A binder for this site on the YbjN domain-containing protein from Pseudomonadota has to cover hydrophobic side chains on a stretch of β-sheet while accommodating the charged and polar groups around them. Burying nonpolar surface is generally favorable, but taking water away from a charge is costly unless a partner replaces it.

Target sequence: MVCAAPASAQNVSATRPDSIAAVLKARGLPSELKQGDGNPYIRSAYDDMPFLIALMNCDDAKANCATVQFYFGFNDRKGFSLDKLNEWNAKKRFVRAYRDDDNDPVLVMDVDTDKGGIPQAVFNENLSVWLDQMQQYRRFVTE

Starting design, a 64-residue minibinder: GKEIKVLFVLVKLSSGKPAFVWITYYVEDGKLYPEIEVYSSKLSDEEVAEAKRQGLAVLRRRLQ

Modelled complex:
């Protein structure tokens, strides 16, 4: 078949981790799907910074996930200033910065892909936002 | 070992260079099972080994 079937393949969904991996691959980023006892996640990296994409809102079999959370952080910076994190959150859109349970500063961005997913172009735009925010956050935490 | 944990550790090498270390680990029957990867386009093999040692040291301190 040589018809326009590729258009339907442009939707990205947490229910199909390969649809996320395809966007990462097209951007030249690594993609490794991991599974432990919990929900699956995708390992990736950008500009020598690791990040993961957590697949969330999954069924009891840890499949058919509905949402995606990008995640990056500094797991050696406990006690990073809450005032600085509030400053970040007051000025930045789309992402959330907070101290995790170990008091390390982390950055997350949630994308809802429920109900059949989102267009690949929309997901790719969200990925571009994430990658830029990671670079800004590294400077913000370390400089 | 039921729950896999992930750490992103930024270390400073003796050379002064920064390196991110990705650590996944679990604990089973009191034993630590780490897997460590270093993300850098500019480190020598010796610097990568140093980054891994520093990352493991951070992990061990957090679990004390």
């Amino acid at each position: 078949m040589v018809c326009a079937a590729p258009a339907s393949a442009q939707n990205v969904s947490a229910t199909r981790p390969d649809s996320i991996a395809a966007v990462l691959k097209a951007r030249g980023l690594p993609s490794e799907l991991k599974q432990g006892d919990g929900n699956p996640y995708i390992r990736s990296a950008y500009d020598d910074m690791p990040f993961l994409i957590a697949l969330m809102n999954c069924d009891d079999a840890k499949a058919n996930c509905a949402t995606v959370q990008f995640y990056f952080g500094f797991n050696d910076r406990k006690g990073f200033s809450l005032d600085k994190l509030n400053e970040w959150n007051a000025k930045k859109r789309f992402v959330r910065a907070y101290r995790d349970d170990d008091n390390d500063p982390v950055l997350v961005m949630d994308v809802d892909t429920d109900k059949g997913g989102i267009p690949q172009a929309v997901f790719n735009e969200n990925l571009s936002v994430w990658l830029d925010q990671m670079q800004q956050y590294r400077r913000f935490v370390t400089e | 070992g039921k729950e896999i944990k992930v750490l992103f550790v930024l270390v400073k090498l003796s050379s002064g260079k920064p390196a991110f270390v990705w650590i996944t680990y679990y604990v089973e029957d009191g034993k630590l099972y780490p897997e460590i990867e270093v993300y850098s386009s500019k480190l020598s093999d010796e610097e990568v080994a140093e980054a891994k040692r520093q990352g493991l040291a951070v992990l061990r301190r957090r679990l004390q």

All structures and binding effects described here are computed, and none has been tested by experiment.

At the start, the binder's first two strands lay F8, L10, F20 and W22 against the target, its third strand presents E37 and Y39, and its helix reaches a polar edge with V58 and R62. Each mutant is made from the running best, initially this design.

## Mutant 1: F20L

Relative to the running best, F20L makes the predicted interaction much weaker. On the binder's second strand, F20 rests against target M49, P50, F72, F74 and R138. The leucine mutant cannot be placed reliably, so its contacts are unknown, but the starting design may depend on the ring's broad coverage of this patch.

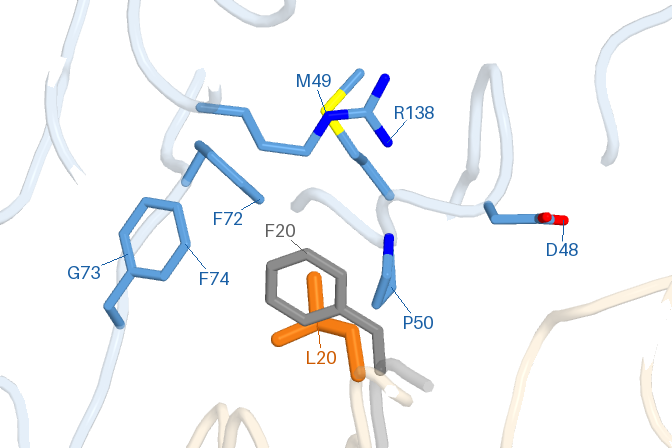
F20L, with the old side chain in gray, the new one in orange and target residues, including M49, P50, F72 and F74, in blue. In every panel, a dashed line is a polar contact in that particular model; the description keeps to bonds found in a majority of the models.

## Mutant 2: E37D

The model suggests that E37D leaves affinity lower than before. Either acid at this third-strand position forms a salt bridge with target R43. Aspartate's shorter reach may make the pairing less comfortable, though the contacts alone do not explain the loss.

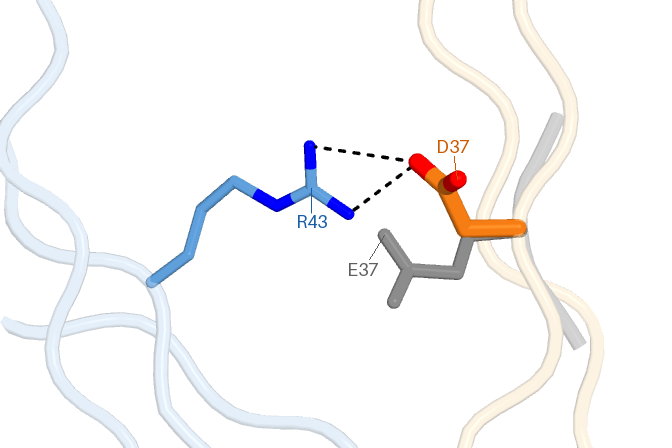
E37D beside target R43.

## Mutant 3: L10F

L10F in the binder is expected to lower affinity sharply. L10, on the first strand, lies against target F74, whereas the mutant has no dependable bound arrangement. Both side chains are hydrophobic, which suggests a problem of size or shape.

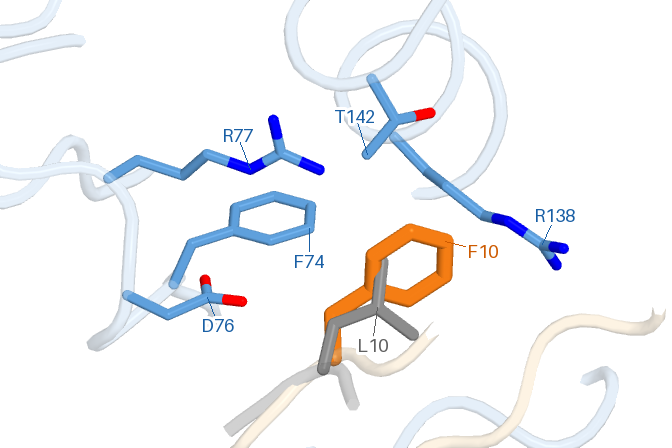
L10F with target F74, D76, R77, R138 and T142.

## Mutant 4: F20Y

The modeled interaction between the target and the F20Y variant suffers badly. No trustworthy complex emerges to show why. Tyrosine keeps the ring but adds a hydroxyl, which may be hard to accommodate in the largely nonpolar surroundings of target M49, F72 and F74.

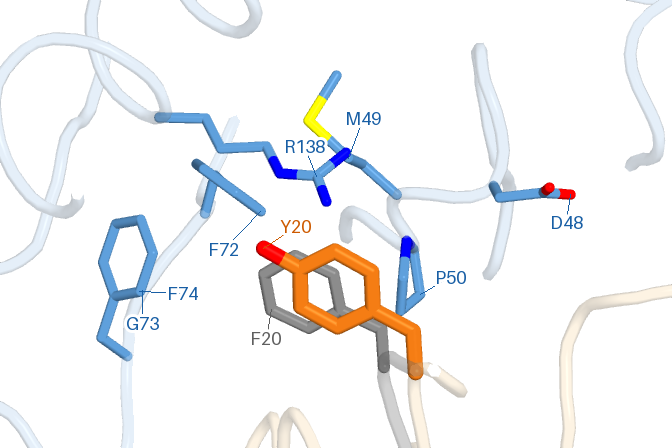
F20Y with target M49, P50, F72, F74 and R138.

## Mutant 5: R62L

R62L yields a binder predicted to grip the target far less firmly than the running best. From the binder's helix, R62 forms salt bridges with target D102 and D104 and a hydrogen bond to the N75 backbone. The mutant's placement is uncertain, but a leucine side chain can make none of these bonds, a plausible reason for the loss.

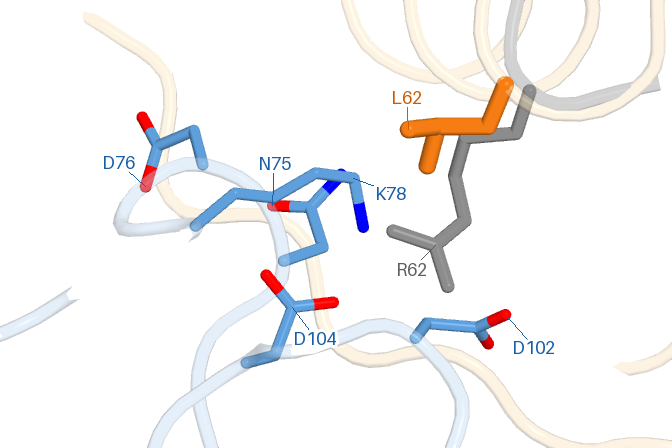
R62L near target N75, D76, D102 and D104.

## Mutant 6: E37W

For E37W, the computed verdict is a loss. Tryptophan lies against target R43 and S44 but gives up the salt bridge to R43. Binder Y39 also loses its hydrogen bond to R43, and binder R62 comes near the like charge of target K78. A new hydrogen bond from binder S40 to target D48 apparently does not compensate.

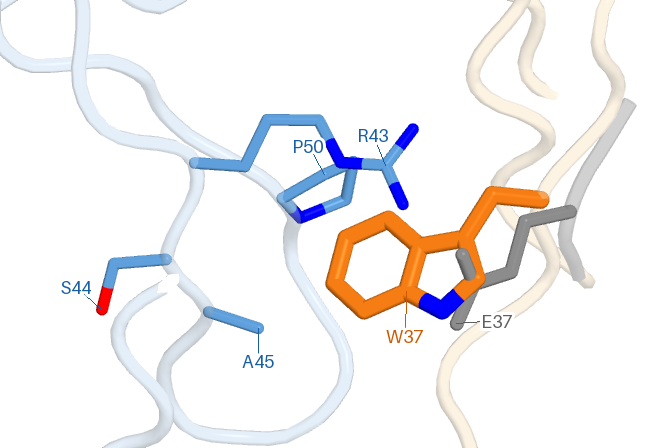
E37W with target R43, S44, A45 and P50.

## Mutant 7: F20S

Compared with the running best, F20S makes the predicted interaction far weaker. Again the model cannot settle on a bound structure. Small, polar serine offers little to replace the ring's contact with target M49, P50, F72 and F74, support that the starting design seems to need. That design remains the running best.

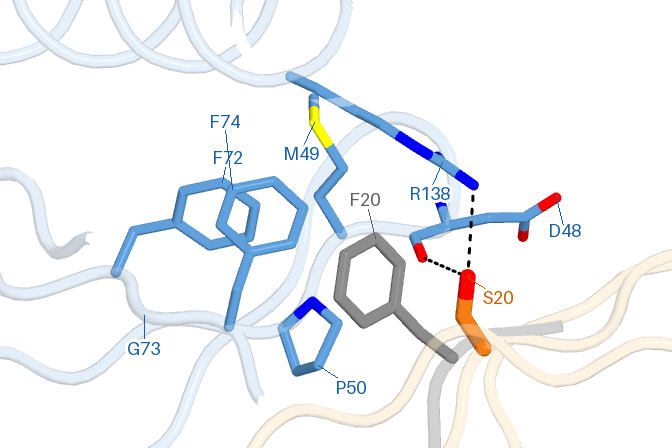
F20S with target M49, P50, F72 and F74.

## Mutant 8: W22L

The model suggests that W22L leaves affinity higher than before. On the second strand, W22 touches target R43, P50, F51 and L52. Leucine keeps only R43 and P50, and binder Y39 loses its hydrogen bond to R43.

Lost contacts do not explain a gain. Perhaps the bulky indole fits awkwardly, and leucine lets the surrounding surfaces meet more comfortably. Touching more residues need not mean fitting better. W22L is carried forward.

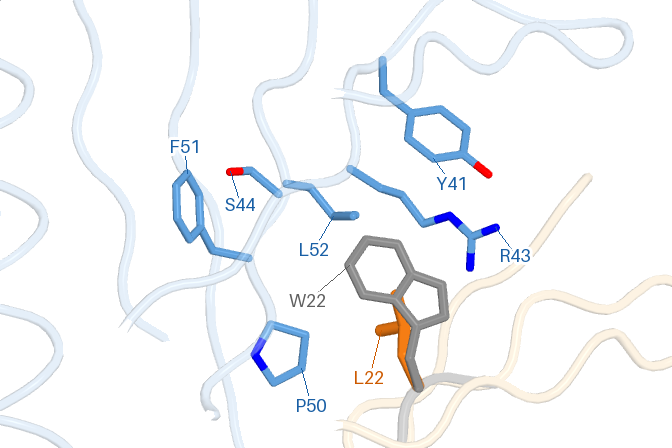
W22L with target R43, P50, F51 and L52.

## Mutant 9: T24E

T24E is expected to raise affinity for the target. Further along the second strand, T24 only grazes target Y41 and R43. Glutamate lies against both, hydrogen-bonds to Y41 and forms salt bridges with K34 and R43. Its length and negative charge appear well matched to this basic patch.

Elsewhere, binder K2 gains a backbone hydrogen bond with target D37, binder E35 loses its salt bridge to R43, and binder E37 is no longer near the like charge of target E32. The running best becomes W22L/T24E.

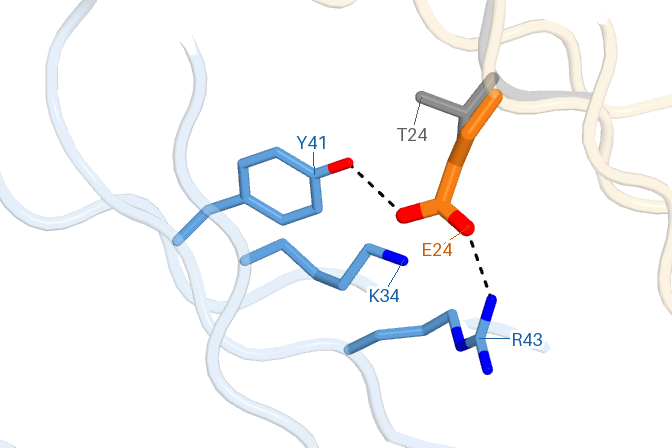
T24E with target K34, Y41 and R43.

## Mutant 10: F20L

With F20L now added to W22L/T24E, the predicted interaction is essentially unaffected. Leucine retains contact with target M49, P50, F72 and F74 and loses R138, while binder V9 and Y39 adjust their contacts.

The same substitution is very costly in the starting design. A reasonable inference is that the improved interface has enough support elsewhere to tolerate a smaller side chain, so a substitution's effect depends on its background. F20 stays.

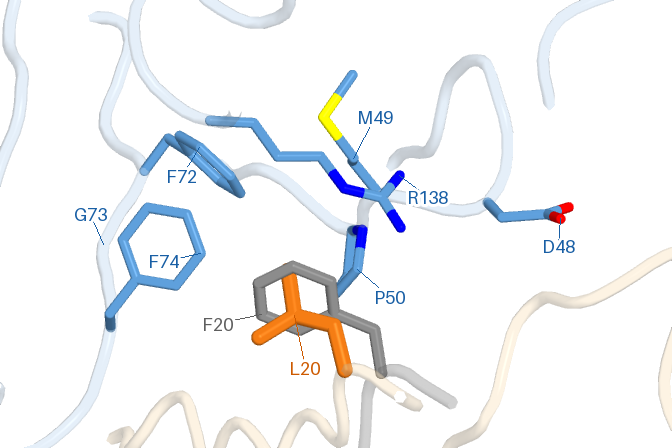
F20L with target M49, P50, F72, F74 and R138.

## Mutant 11: S40G

S40G yields a binder predicted to grip the target more firmly than the running best. This loop residue only brushes target D48 before and after, so the contacts offer no explanation. Glycine allows backbone angles that are unfavorable for serine and might ease the loop's conformation. S40G joins W22L/T24E in the running best.

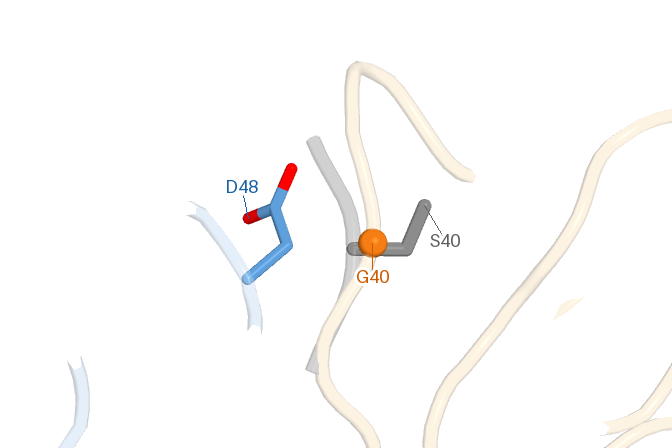
S40G beside target D48.

## Mutant 12: E35D

The computed verdict on E35D is neutral. In the running best, this third-strand glutamate forms a salt bridge with target K34, and aspartate preserves it, although binder I4 loses contact with target Y41. The pairing seems to tolerate either length of acid. E35 is retained.

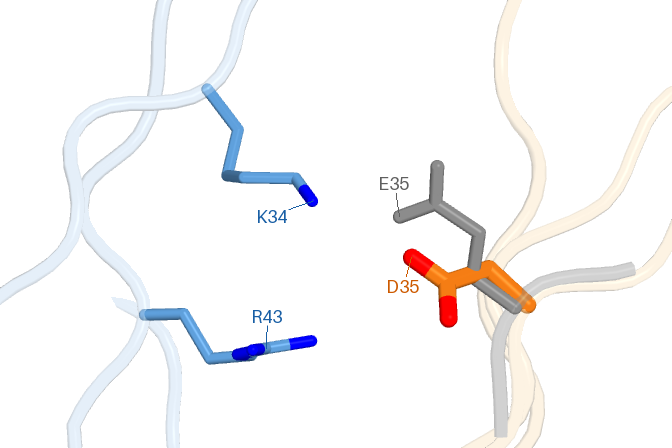
E35D with target K34 and R43.

## Mutant 13: Y39R

Relative to the running best, Y39R makes the predicted interaction neither stronger nor weaker. Arginine on the third strand covers the same target residues as tyrosine, A45, D48 and P50, suggesting that a long side chain can stand in for the ring. Binder E37 regains a salt bridge with target R43, first-strand contacts with target N75 rearrange, and binder V58 loses touch with target D76. Y39 stays.

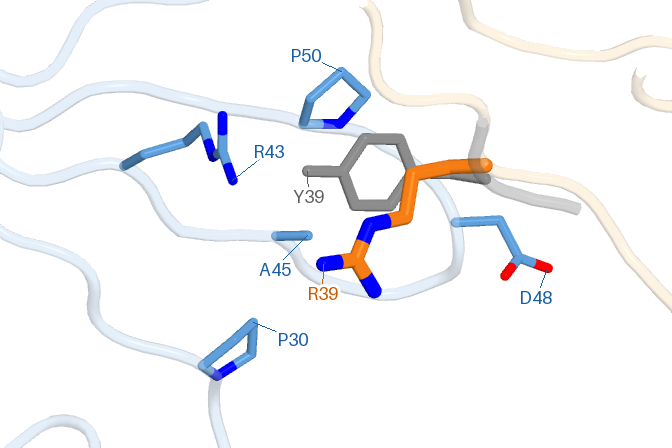
Y39R with target R43, A45, D48 and P50.

## Mutant 14: S41T

The model suggests that S41T leaves affinity about where it was. The loop keeps its backbone hydrogen bond to target D48, and threonine adds one from its side chain. Binder G1 also gains a hydrogen bond to target D37. Such bonds may bring little net benefit when they merely replace bonds to water. The substitution is not kept.

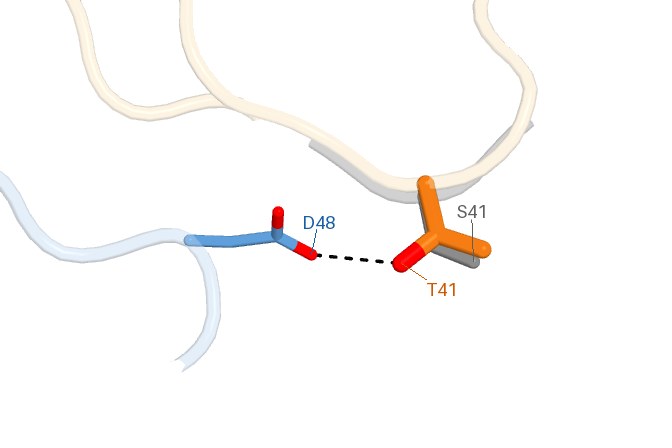
S41T beside target D48.

## Mutant 15: R62Y

R62Y is expected to leave affinity intact. The salt bridges to target D102 and D104 and the contacts with N75 disappear. Instead, tyrosine lies against D76 and D102 and hydrogen-bonds to D104 and the D76 backbone, while binder R61 gains a salt bridge with D76.

These replacements may offset the losses. Tyrosine offers polar chemistry that leucine lacks, but R62L is made in the starting design, so background could also account for the contrast. R62 remains.

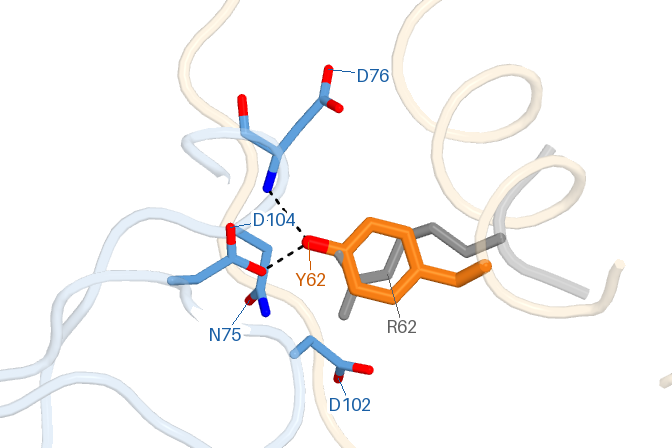
R62Y with target N75, D76, D102 and D104.

## Mutant 16: F20Q

The modeled interaction between the target and the F20Q variant is about unchanged. Glutamine touches target P50 and F72 but gives up M49, F74 and R138. Contacts around target N75 and D76 shift, and binder E35 approaches the like charge of target E32. Tolerance of even a polar residue supports the idea that this background relies less on the F20 ring. F20Q is not carried forward.

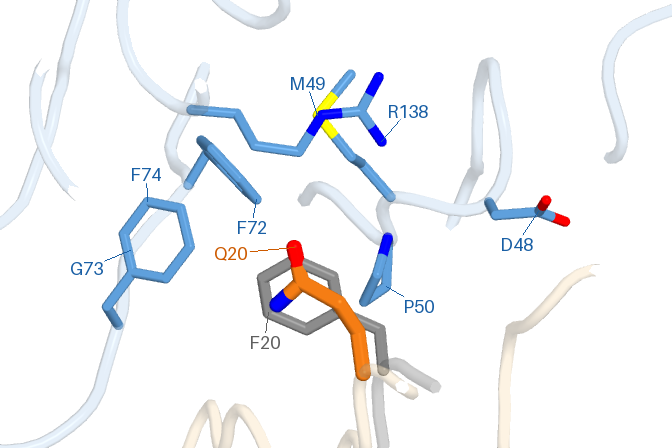
F20Q with target M49, P50, F72, F74 and R138.

## The overall best and what the target wants

The best design is W22L/T24E/S40G, which is predicted to bind far better than the start and has a confidently modeled interface.

Final sequence: GKEIKVLFVLVKLSSGKPAFVLIEYYVEDGKLYPEIEVYGSKLSDEEVAEAKRQGLAVLRRRLQ

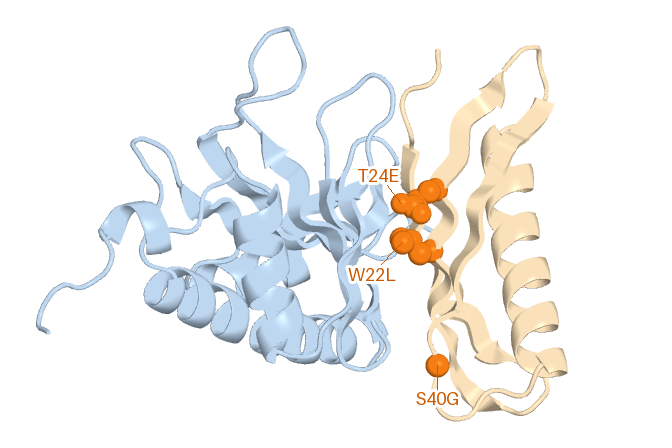
The final complex, with the target in pale blue, the binder in pale orange and the W22L/T24E/S40G substitutions as orange spheres.

The predictions favor a hydrophobic center. Binder F8 contacts target P50 to L52 and Y71 to G73 and makes backbone hydrogen bonds with N75, though no mutant tests its importance. Around it, leucine is preferred to phenylalanine at binder position 10 and to tryptophan at 22. Phenylalanine is the safest choice at 20, where leucine and glutamine are tolerated once the interface is improved elsewhere.

At the edges, the predictions favor complementary polar groups: glutamate at binder position 24 for target K34, Y41 and R43, either acid at 35, and arginine or tyrosine at 62 facing target D102 and D104. Glycine is preferred to serine at binder position 40, while 39 accepts tyrosine or arginine and 41 accepts serine or threonine.

The choices to avoid, at least in the starting background, are aromatic bulk at binder positions 10 and 22, aspartate or tryptophan in place of E37, leucine at 62, and leucine, tyrosine or serine at 20. Each is worth reassessing when the rest of the interface changes.